# Side-chain changes in a minibinder against a Deinococcus HEAT repeat protein

Target, a HEAT repeat domain-containing protein from Deinococcus: MTMTDDALVDVLLMARQENRLGWFTATMDAWSDKTRAGVLAAVFGRLSTAEPELQIMLYQVGRTVVAERPAPFANRVLAAGGPDALLTEVCWSIDGWADAASVPLLMALVRSDRGIGVKRHALLTLLQTRDAGVPSMLAEVAAWKLDSPEGKELVTFVRELQRNT

Starting binder, 65 residues: SDEEVQQEMIDLMGGNEELRAAVRKYLPPDSGHFRIFKNLYLAMKDDPENLEAFRELLTSFLRNA

Predicted starting complex, target first:
């Protein structure tokens, strides 16, 4: 990570805040693997000290830089941890794009003490992986006894999914 | 000075008068966009490959602004 990498993140963060990352797609597509890695390292380093709202924008910058192979970067953020809002964004960002290494990380989130929003997004993303462990995970969730309306909705949804298999 | 940096960015646009004018219009020295691009320029200018990458990124901004 260099001063150049940090300054590149500042340009991309400005673009994200203005909803204009698309202006730089062609430029980012031409970047070398070394440049991408440096920028991702700068994003990751800043995530640990950023305020929660900025964390989401920083993650979205990194997600755009990795384009069509988001899982390795996303998995690194999931493994490092962070606030529920960040992890929910990460799960959402790899729905349909998660890889085999994502699976244990997503399962850990479902089984965690975190809020129901994170658990819901982790489970939905996990479903798209079609991992062999998903039916067992659904059975676990179906047995949960949750008091909140959101929790009850999730359990009902899972029970309906089990019916359709 | 900030005016000198802006002129260096204008000079990077070469003979393209439209892009040169865009630097003056969209990157005035007192703007937040100028500060961000100035910091990137100063980080990249001493390596020819980096300077070319900066020029491409600046051009993309100016053409879409």
């Amino acid at each position: 990570m260099t001063m150049t990498d940090d300054a590149l993140v500042d340009v991309l963060l400005m673009a994200r805040q203005e909803n204009r990352l698309g202006w730089f797609t062609a430029t980012m597509d031409a970047w070398s693997d070394k440049t991408r890695a440096g920028v991702l390292a700068a994003v990751f380093g800043r995530l640990s000290t950023a305020e929660p709202e900025l964390q989401i924008m920083l993650y979205q910058v990194g997600r755009t830089v990795v384009a069509e192979r988001p899982a390795p970067f996303a998995n690194r953020v999931l493994a490092a941890g962070g606030p529920d809002a960040l992890l929910t964004e990460v799960c959402w960002s790899i729905d349909g794009w998660a890889d085999a290494a994502s699976v244990p990380l997503l399962m850990a989130l479902v089984r965690s003490d975190r809020g129901i929003g994170v658990k819901r997004h982790a489970l939905l993303t996990l479903l798209q992986t079609r991992d062999a462990g998903v039916p067992s995970m659904l059975a676990e969730v179906a047995a949960w006894k949750l008091d909140s309306p959101e929790g009850k909705e999730l359990v009902t949804f899972v029970r309906e999914l089990q019916r359709n298999t | 000075s900030d005016e000198e940096v802006q002129q260096e960015m204008i000079d990077l646009m070469g003979g393209n008068e439209e892009l040169r004018a865009a630097v003056r219009k969209y990157l005035p020295p007192d703007s937040g966009h100028f500060r961000i691009f100035k910091n990137l320029y100063l980080a990249m200018k001493d390596d020819p490959e980096n300077l070319e990458a900066f020029r491409e990124l600046l051009t993309s901004f100016l053409r879409n602004a």

The site is helical and largely nonpolar. Binder helix 3 lays His33, Ile36, Leu40, Ala43 and Met44 along the target stretch from Thr4 to Glu18. Binder helix 4 brings Leu57, Ser60, Phe61 and Asn64 against a patch formed mainly by target Trp23, Phe24 and Thr27. All structures and binding outcomes here are computed, not measured.

## Helix 4 and the middle of helix 3

The predicted effect of changing binder Asn50 to Glu is negligible. Both side chains only graze target Thr4 from helix 4, so the new charge probably lies too far out to matter. Binder Phe37 and Phe61 gain contact with target Met14 to no evident benefit, and Asn50 stays.

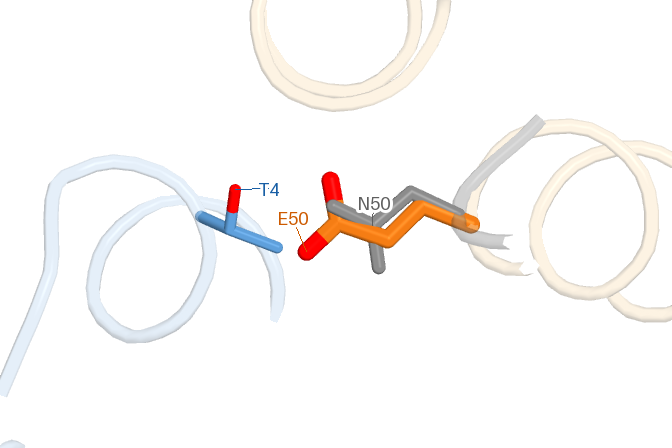
Asn50 to Glu beside target Thr4, with the old side chain in gray, the new one in orange and target residues in blue. Dashes in these pictures mark polar contacts in a single prediction; the description keeps to bonds found in a majority of the models.

The binder bearing Asn64 to Val is predicted to perform like the starting design. Near the end of helix 4, Val rests against target Trp23 as Asn does, which suggests that this contact does not need an amide. The change is not kept.

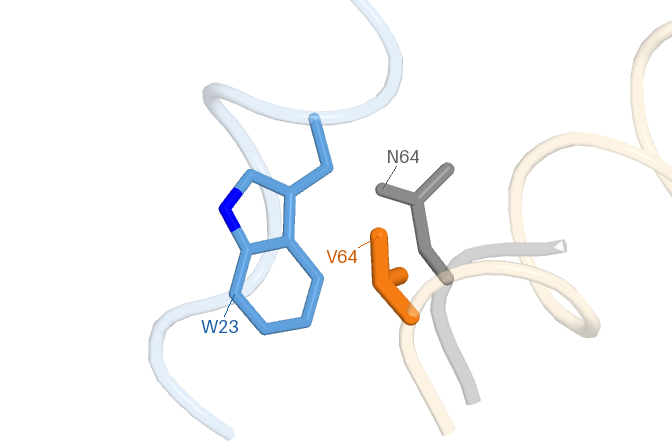
Asn64 to Val beside target Trp23.

Introduced together, Leu40 to Tyr and Asn50 to His give a far lower predicted affinity. Leu40 normally sits among target Ala7, Leu8 and Val11, while Asn50 is peripheral. The variant cannot be placed reliably on the target. Crowding by Tyr is plausible, but this pair does not separate the two effects.

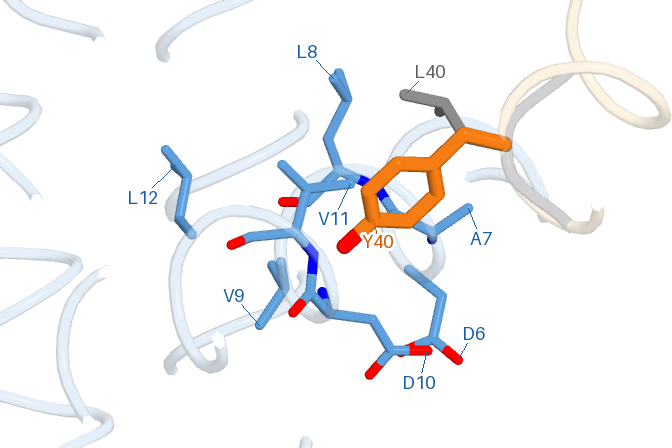
Leu40 to Tyr, overlaid on the earlier pose, with target residues including Ala7, Leu8 and Val11.

Given Phe37 to Leu, the variant is expected to fall far short of the starting design in binding. Phe37, on helix 3, only brushes target Val11 and Met14, yet its replacement leaves no dependable binding mode. Such light contacts do not explain the loss; the ring may support the binder's own packing.

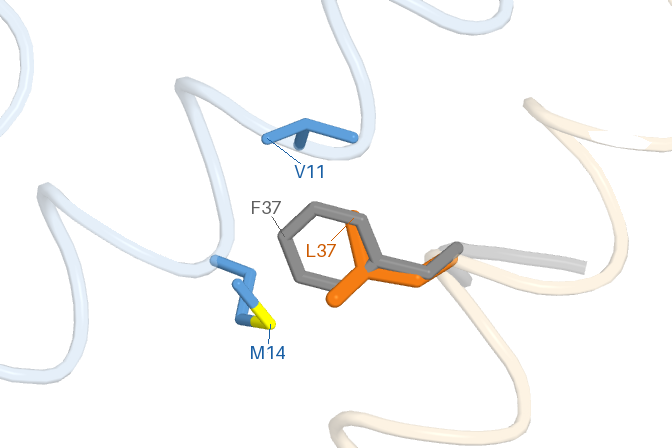
Phe37 to Leu near target Val11 and Met14.

With Ser60 changed to Met, the target is engaged about as well as before in the model. Ser touches target Phe24 and hydrogen-bonds to Thr27, whereas Met only skims Trp23 and Thr27. The hydrogen bond appears dispensable, although a new contact between binder Phe61 and target Met14 may compensate. The change is not kept.

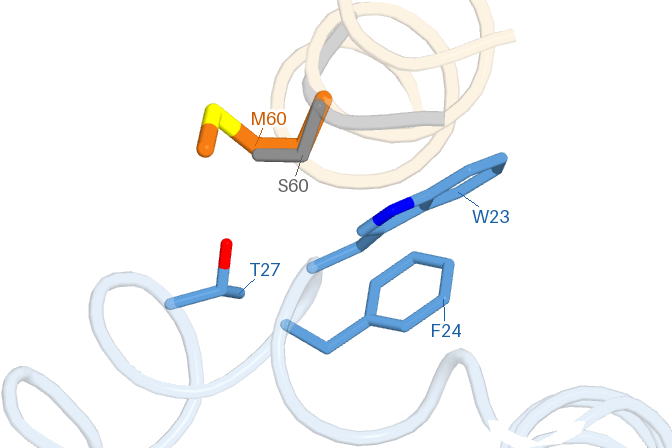
Ser60 to Met with target Trp23, Phe24 and Thr27.

All told, the variant with Phe37 to Val and Ala65 to Tyr is predicted to bind far more weakly. Phe37 and the terminal Ala65, near target Trp23, make only light contacts, and the variant's placement is uncertain. The result echoes the earlier loss of the Phe37 ring, though Tyr65 may contribute.

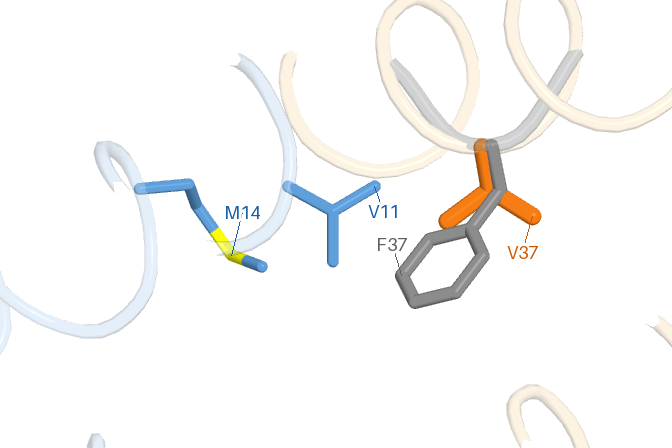
Phe37 to Val, overlaid on the earlier pose, with target Val11 and Met14.

## Positions around target Val11 and Phe24

The computed effect of Leu57 to Ile on binding is strongly favorable. Leu reaches from helix 4 to target Val11, Phe24 and Thr27, while Ile retains only Phe24. Binder Phe37 also settles against target Met14, but it does so in neutral variants too. The contacts alone do not explain the gain; branching nearer the backbone may fit better beside Phe24. This variant becomes the best design so far.

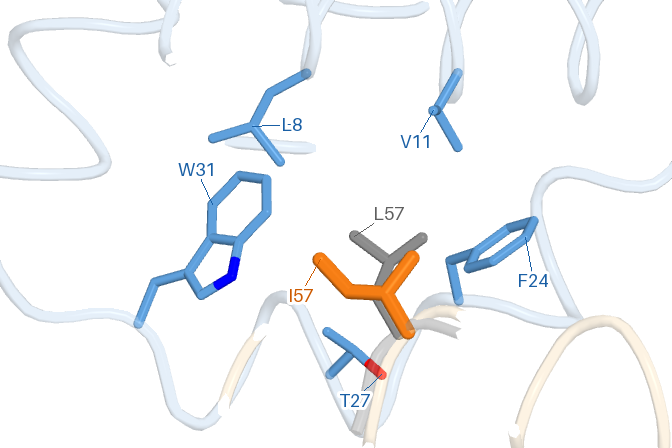
Leu57 to Ile among target Leu8, Val11, Phe24, Thr27 and Trp31.

The binder bearing Leu40 to Tyr as its only new change is predicted to underperform the best design so far by a wide margin. The packing of Leu against target Ala7, Leu8 and Val11 gives way to an ill-defined complex. Tyr alone thus suffices for the loss, perhaps because this nonpolar surface poorly accommodates a large ring and its hydroxyl.

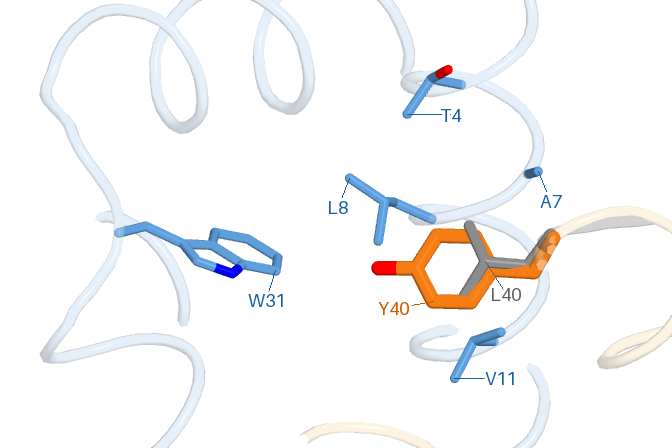
Leu40 to Tyr, overlaid on the earlier pose, with target Thr4, Ala7, Leu8, Val11 and Trp31.

Introduced together, Ala43 to Asp and Ser60 to Thr severely compromise the predicted affinity. Ala43 lies against target Thr4 and forms a backbone hydrogen bond with it, while Ser60 bonds to target Thr27. The variant has no trustworthy bound arrangement. Burying a carboxylate at position 43 could be costly, but either change may be responsible.

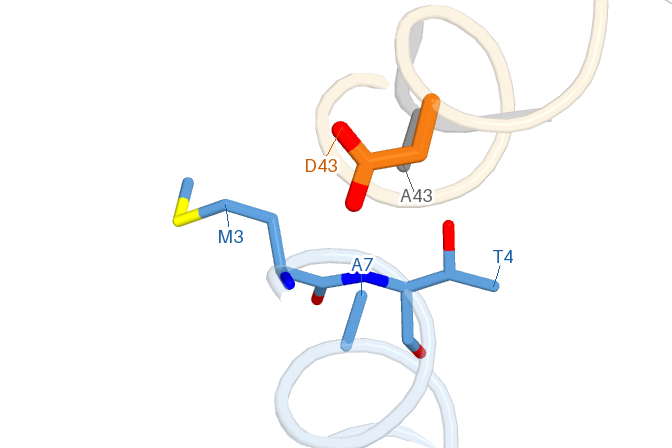
Ala43 to Asp near target Met3, Thr4 and Ala7.

## Helix 3 opposite target Met14 and Glu18

Given Phe37 to Met, binding is expected to fall well below that of the best design so far, a large loss. Phe37 now leans on target Met14, and the Met variant cannot be positioned with confidence. Since Leu also fails here, hydrophobicity seems insufficient without the size and rigidity of the ring.

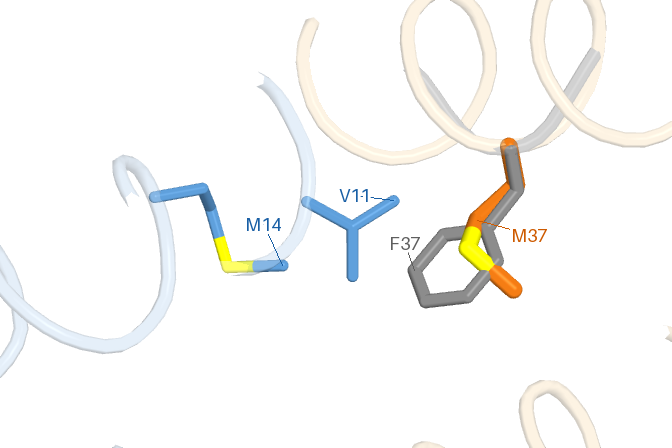
Phe37 to Met, overlaid on the earlier pose, with target Val11 and Met14.

With His33 changed to Arg, modelled engagement of the target is far worse. His contacts target Met14 and Glu18 and hydrogen-bonds to the latter. Arg keeps Met14 and forms a salt bridge with Glu18 but no longer packs against it, and binder Ala65 loses target Trp23. A charge pair on a flexible side chain may be a poor substitute for the compact ring's fit.

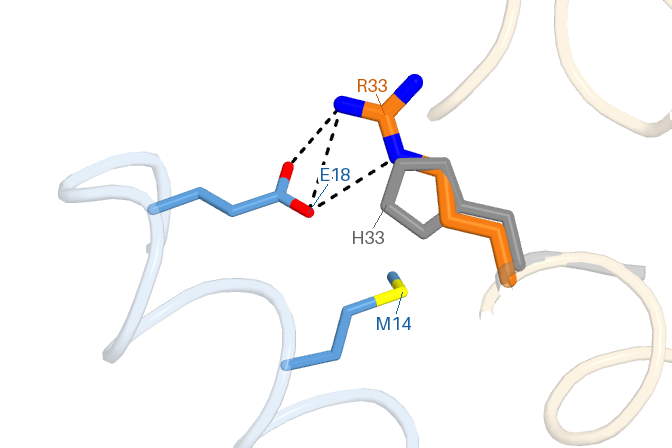
His33 to Arg with target Met14 and Glu18.

## The aromatic patch and the neighboring aliphatic surface

Overall, the Ser60 to Val variant is predicted to bind more strongly. Val gives up the hydrogen bond to target Thr27 and touches both Trp23 and Phe24, while binder Phe61 and Ala65 lose their contacts with Trp23. A short nonpolar branch seems to suit these two rings. Val60 joins Ile57 in the best design so far.

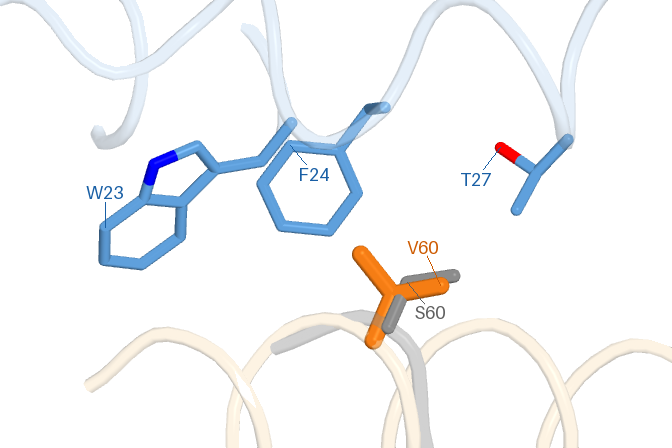
Ser60 to Val with target Trp23, Phe24 and Thr27.

The predicted effect of Leu40 to Phe combined with Phe61 to Tyr is unfavorable. Phe40 keeps target Ala7, Leu8 and Val11, Tyr61 adds target Trp23 to its Met14 contact, and binder Ile57 gains target Leu8. However, the backbone hydrogen bond between binder Ala43 and target Thr4 disappears. The extra bulk may shift helix 3, although neither change can be singled out.

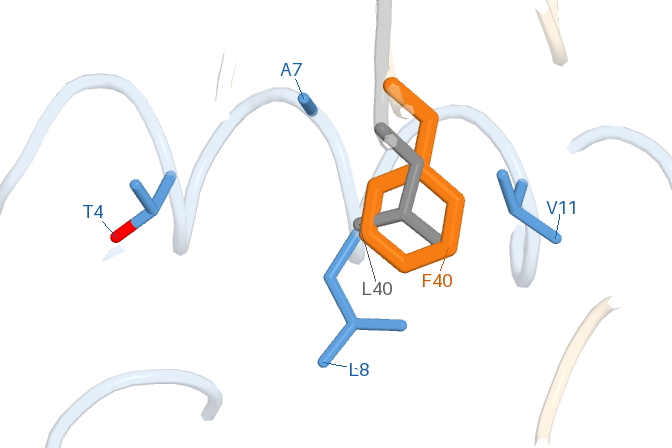
Leu40 to Phe among target Thr4, Ala7, Leu8 and Val11.

The binder bearing Ile36 to Phe is predicted to perform far below the best design so far. Ile fits against target Asp10, Val11 and Met14, whereas the Phe variant yields no reliable complex. The ring is probably too bulky for this space between the helices.

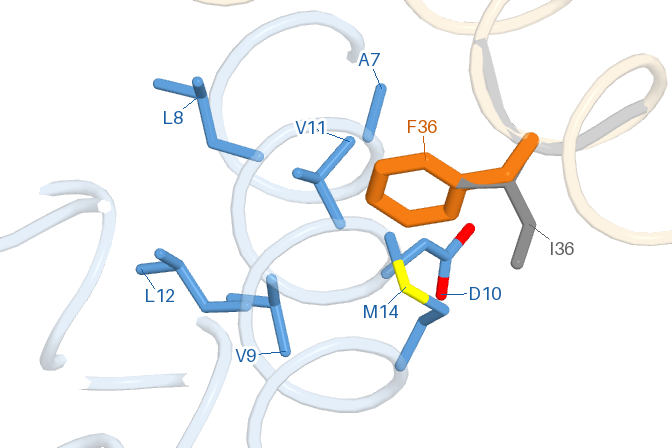
Ile36 to Phe, overlaid on the earlier pose, with target residues including Asp10, Val11 and Met14.

Introduced into the binder, Val60 to Thr sharply lowers the computed affinity. Thr has nearly the same shape and still touches target Trp23 and Phe24, so polarity is the likely cause. It brings a hydroxyl to the aromatic patch without the hydrogen bond to target Thr27 that Ser makes.

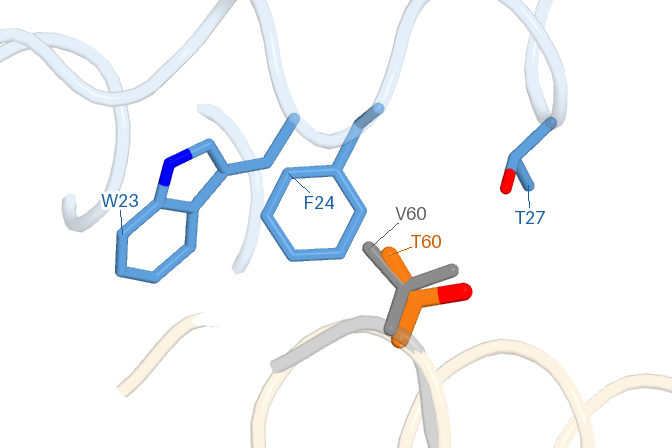
Val60 to Thr with target Trp23, Phe24 and Thr27.

Given Asn39 to Gln and Leu40 to Arg, the variant is expected to fall far short of the best design so far. Asn39 scarcely meets target Ala7, whereas Leu40 covers Ala7, Leu8 and Val11. No convincing placement emerges. A charge on this nonpolar surface is the likelier cause, but it is not tested alone.

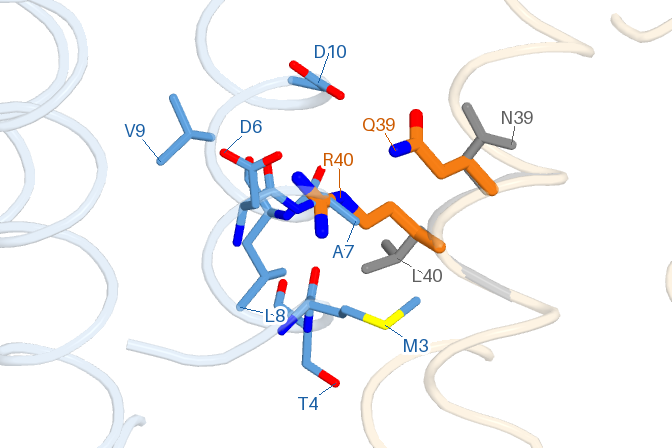
Leu40 to Arg and Asn39 to Gln, overlaid on the earlier pose, with target residues including Thr4, Ala7 and Leu8.

With Val60 changed to Met, the target is engaged far less well in the model. Met keeps target Trp23 but loses Phe24. Met roughly matches Ser in the starting design, and in neither setting does it pack against Phe24, suggesting that nonpolar character helps here only in a suitable shape.

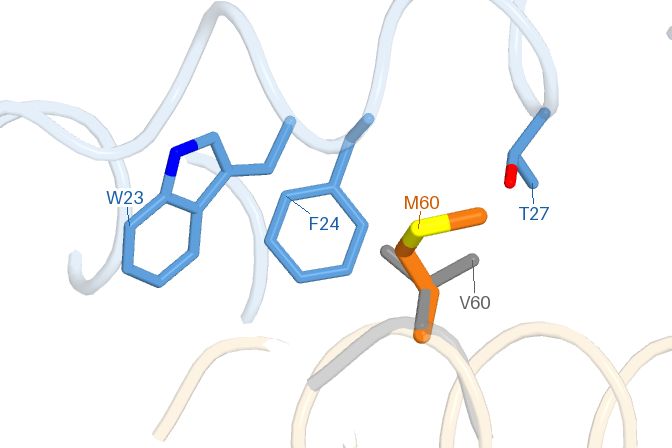
Val60 to Met with target Trp23, Phe24 and Thr27.

## The edge near target Thr4 and Trp31

All told, the Ala43 to Gly variant is predicted to bind more weakly. The backbone hydrogen bond to target Thr4 survives, but the packing against that residue goes with the methyl group. Gly may also make helix 3 less stable, and Ala43 is retained.

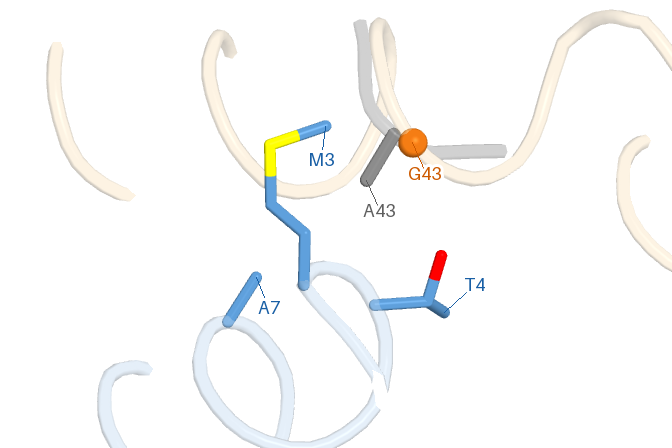
Ala43 to Gly near target Met3, Thr4 and Ala7.

The computed effect of Leu42 to Glu together with Ala53 to Leu is favorable. Position 42 makes no lasting target contact before or after. At position 53 on helix 4, Leu reaches target Trp31, a loop residue that Ala does not steadily touch. This nonpolar contact is a plausible source of the gain, though a contribution from Glu42 cannot be excluded. Both changes are kept.

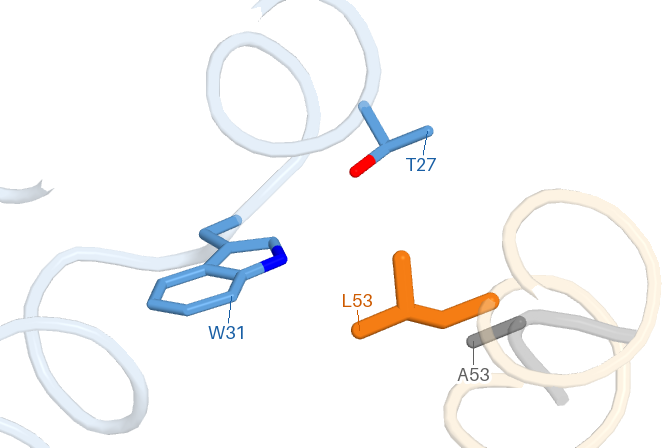
Ala53 to Leu with target Thr27 and Trp31.

## The whole interface

The best design overall combines Leu42 to Glu, Ala53 to Leu, Leu57 to Ile and Ser60 to Val. It is predicted to bind far better than the starting design, and its interface is modelled with confidence.

Final binder: SDEEVQQEMIDLMGGNEELRAAVRKYLPPDSGHFRIFKNLYEAMKDDPENLELFREILTVFLRNA

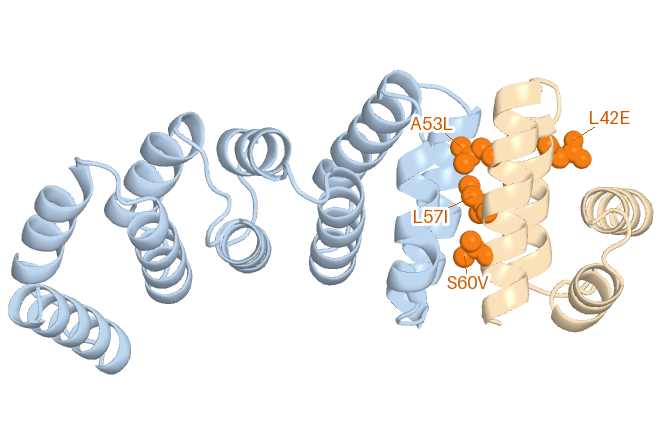
The final complex, with the target in pale blue, the binder in pale orange and side chains that differ from the start as orange spheres.

On binder helix 3, the predictions favor the original contact residues: His33 against target Met14 and Glu18, aliphatic Ile36 and Leu40 around target Val11, and small Ala43 beside Met44 at target Thr4. They also favor the Phe37 ring despite its sparse contacts. On helix 4, they favor branched nonpolar side chains, with Ile57 on target Phe24, Val60 on target Trp23, Phe24 and Thr27, and Leu53, tested only alongside Glu42, on target Trp31. Binder Phe61 and Asn64 complete the cover of the aromatic patch, and position 64 accepts Val as well.

The predictions disfavor aromatic bulk at binder positions 36 and 40, aliphatic replacements at 37, Arg at 33, Gly at 43, and polar or long side chains in place of Val60. Charges at 40 and 43 also look unfavorable, although that evidence comes only from paired changes. Across this site, well-fitted nonpolar shape appears to count for more than additional contacts.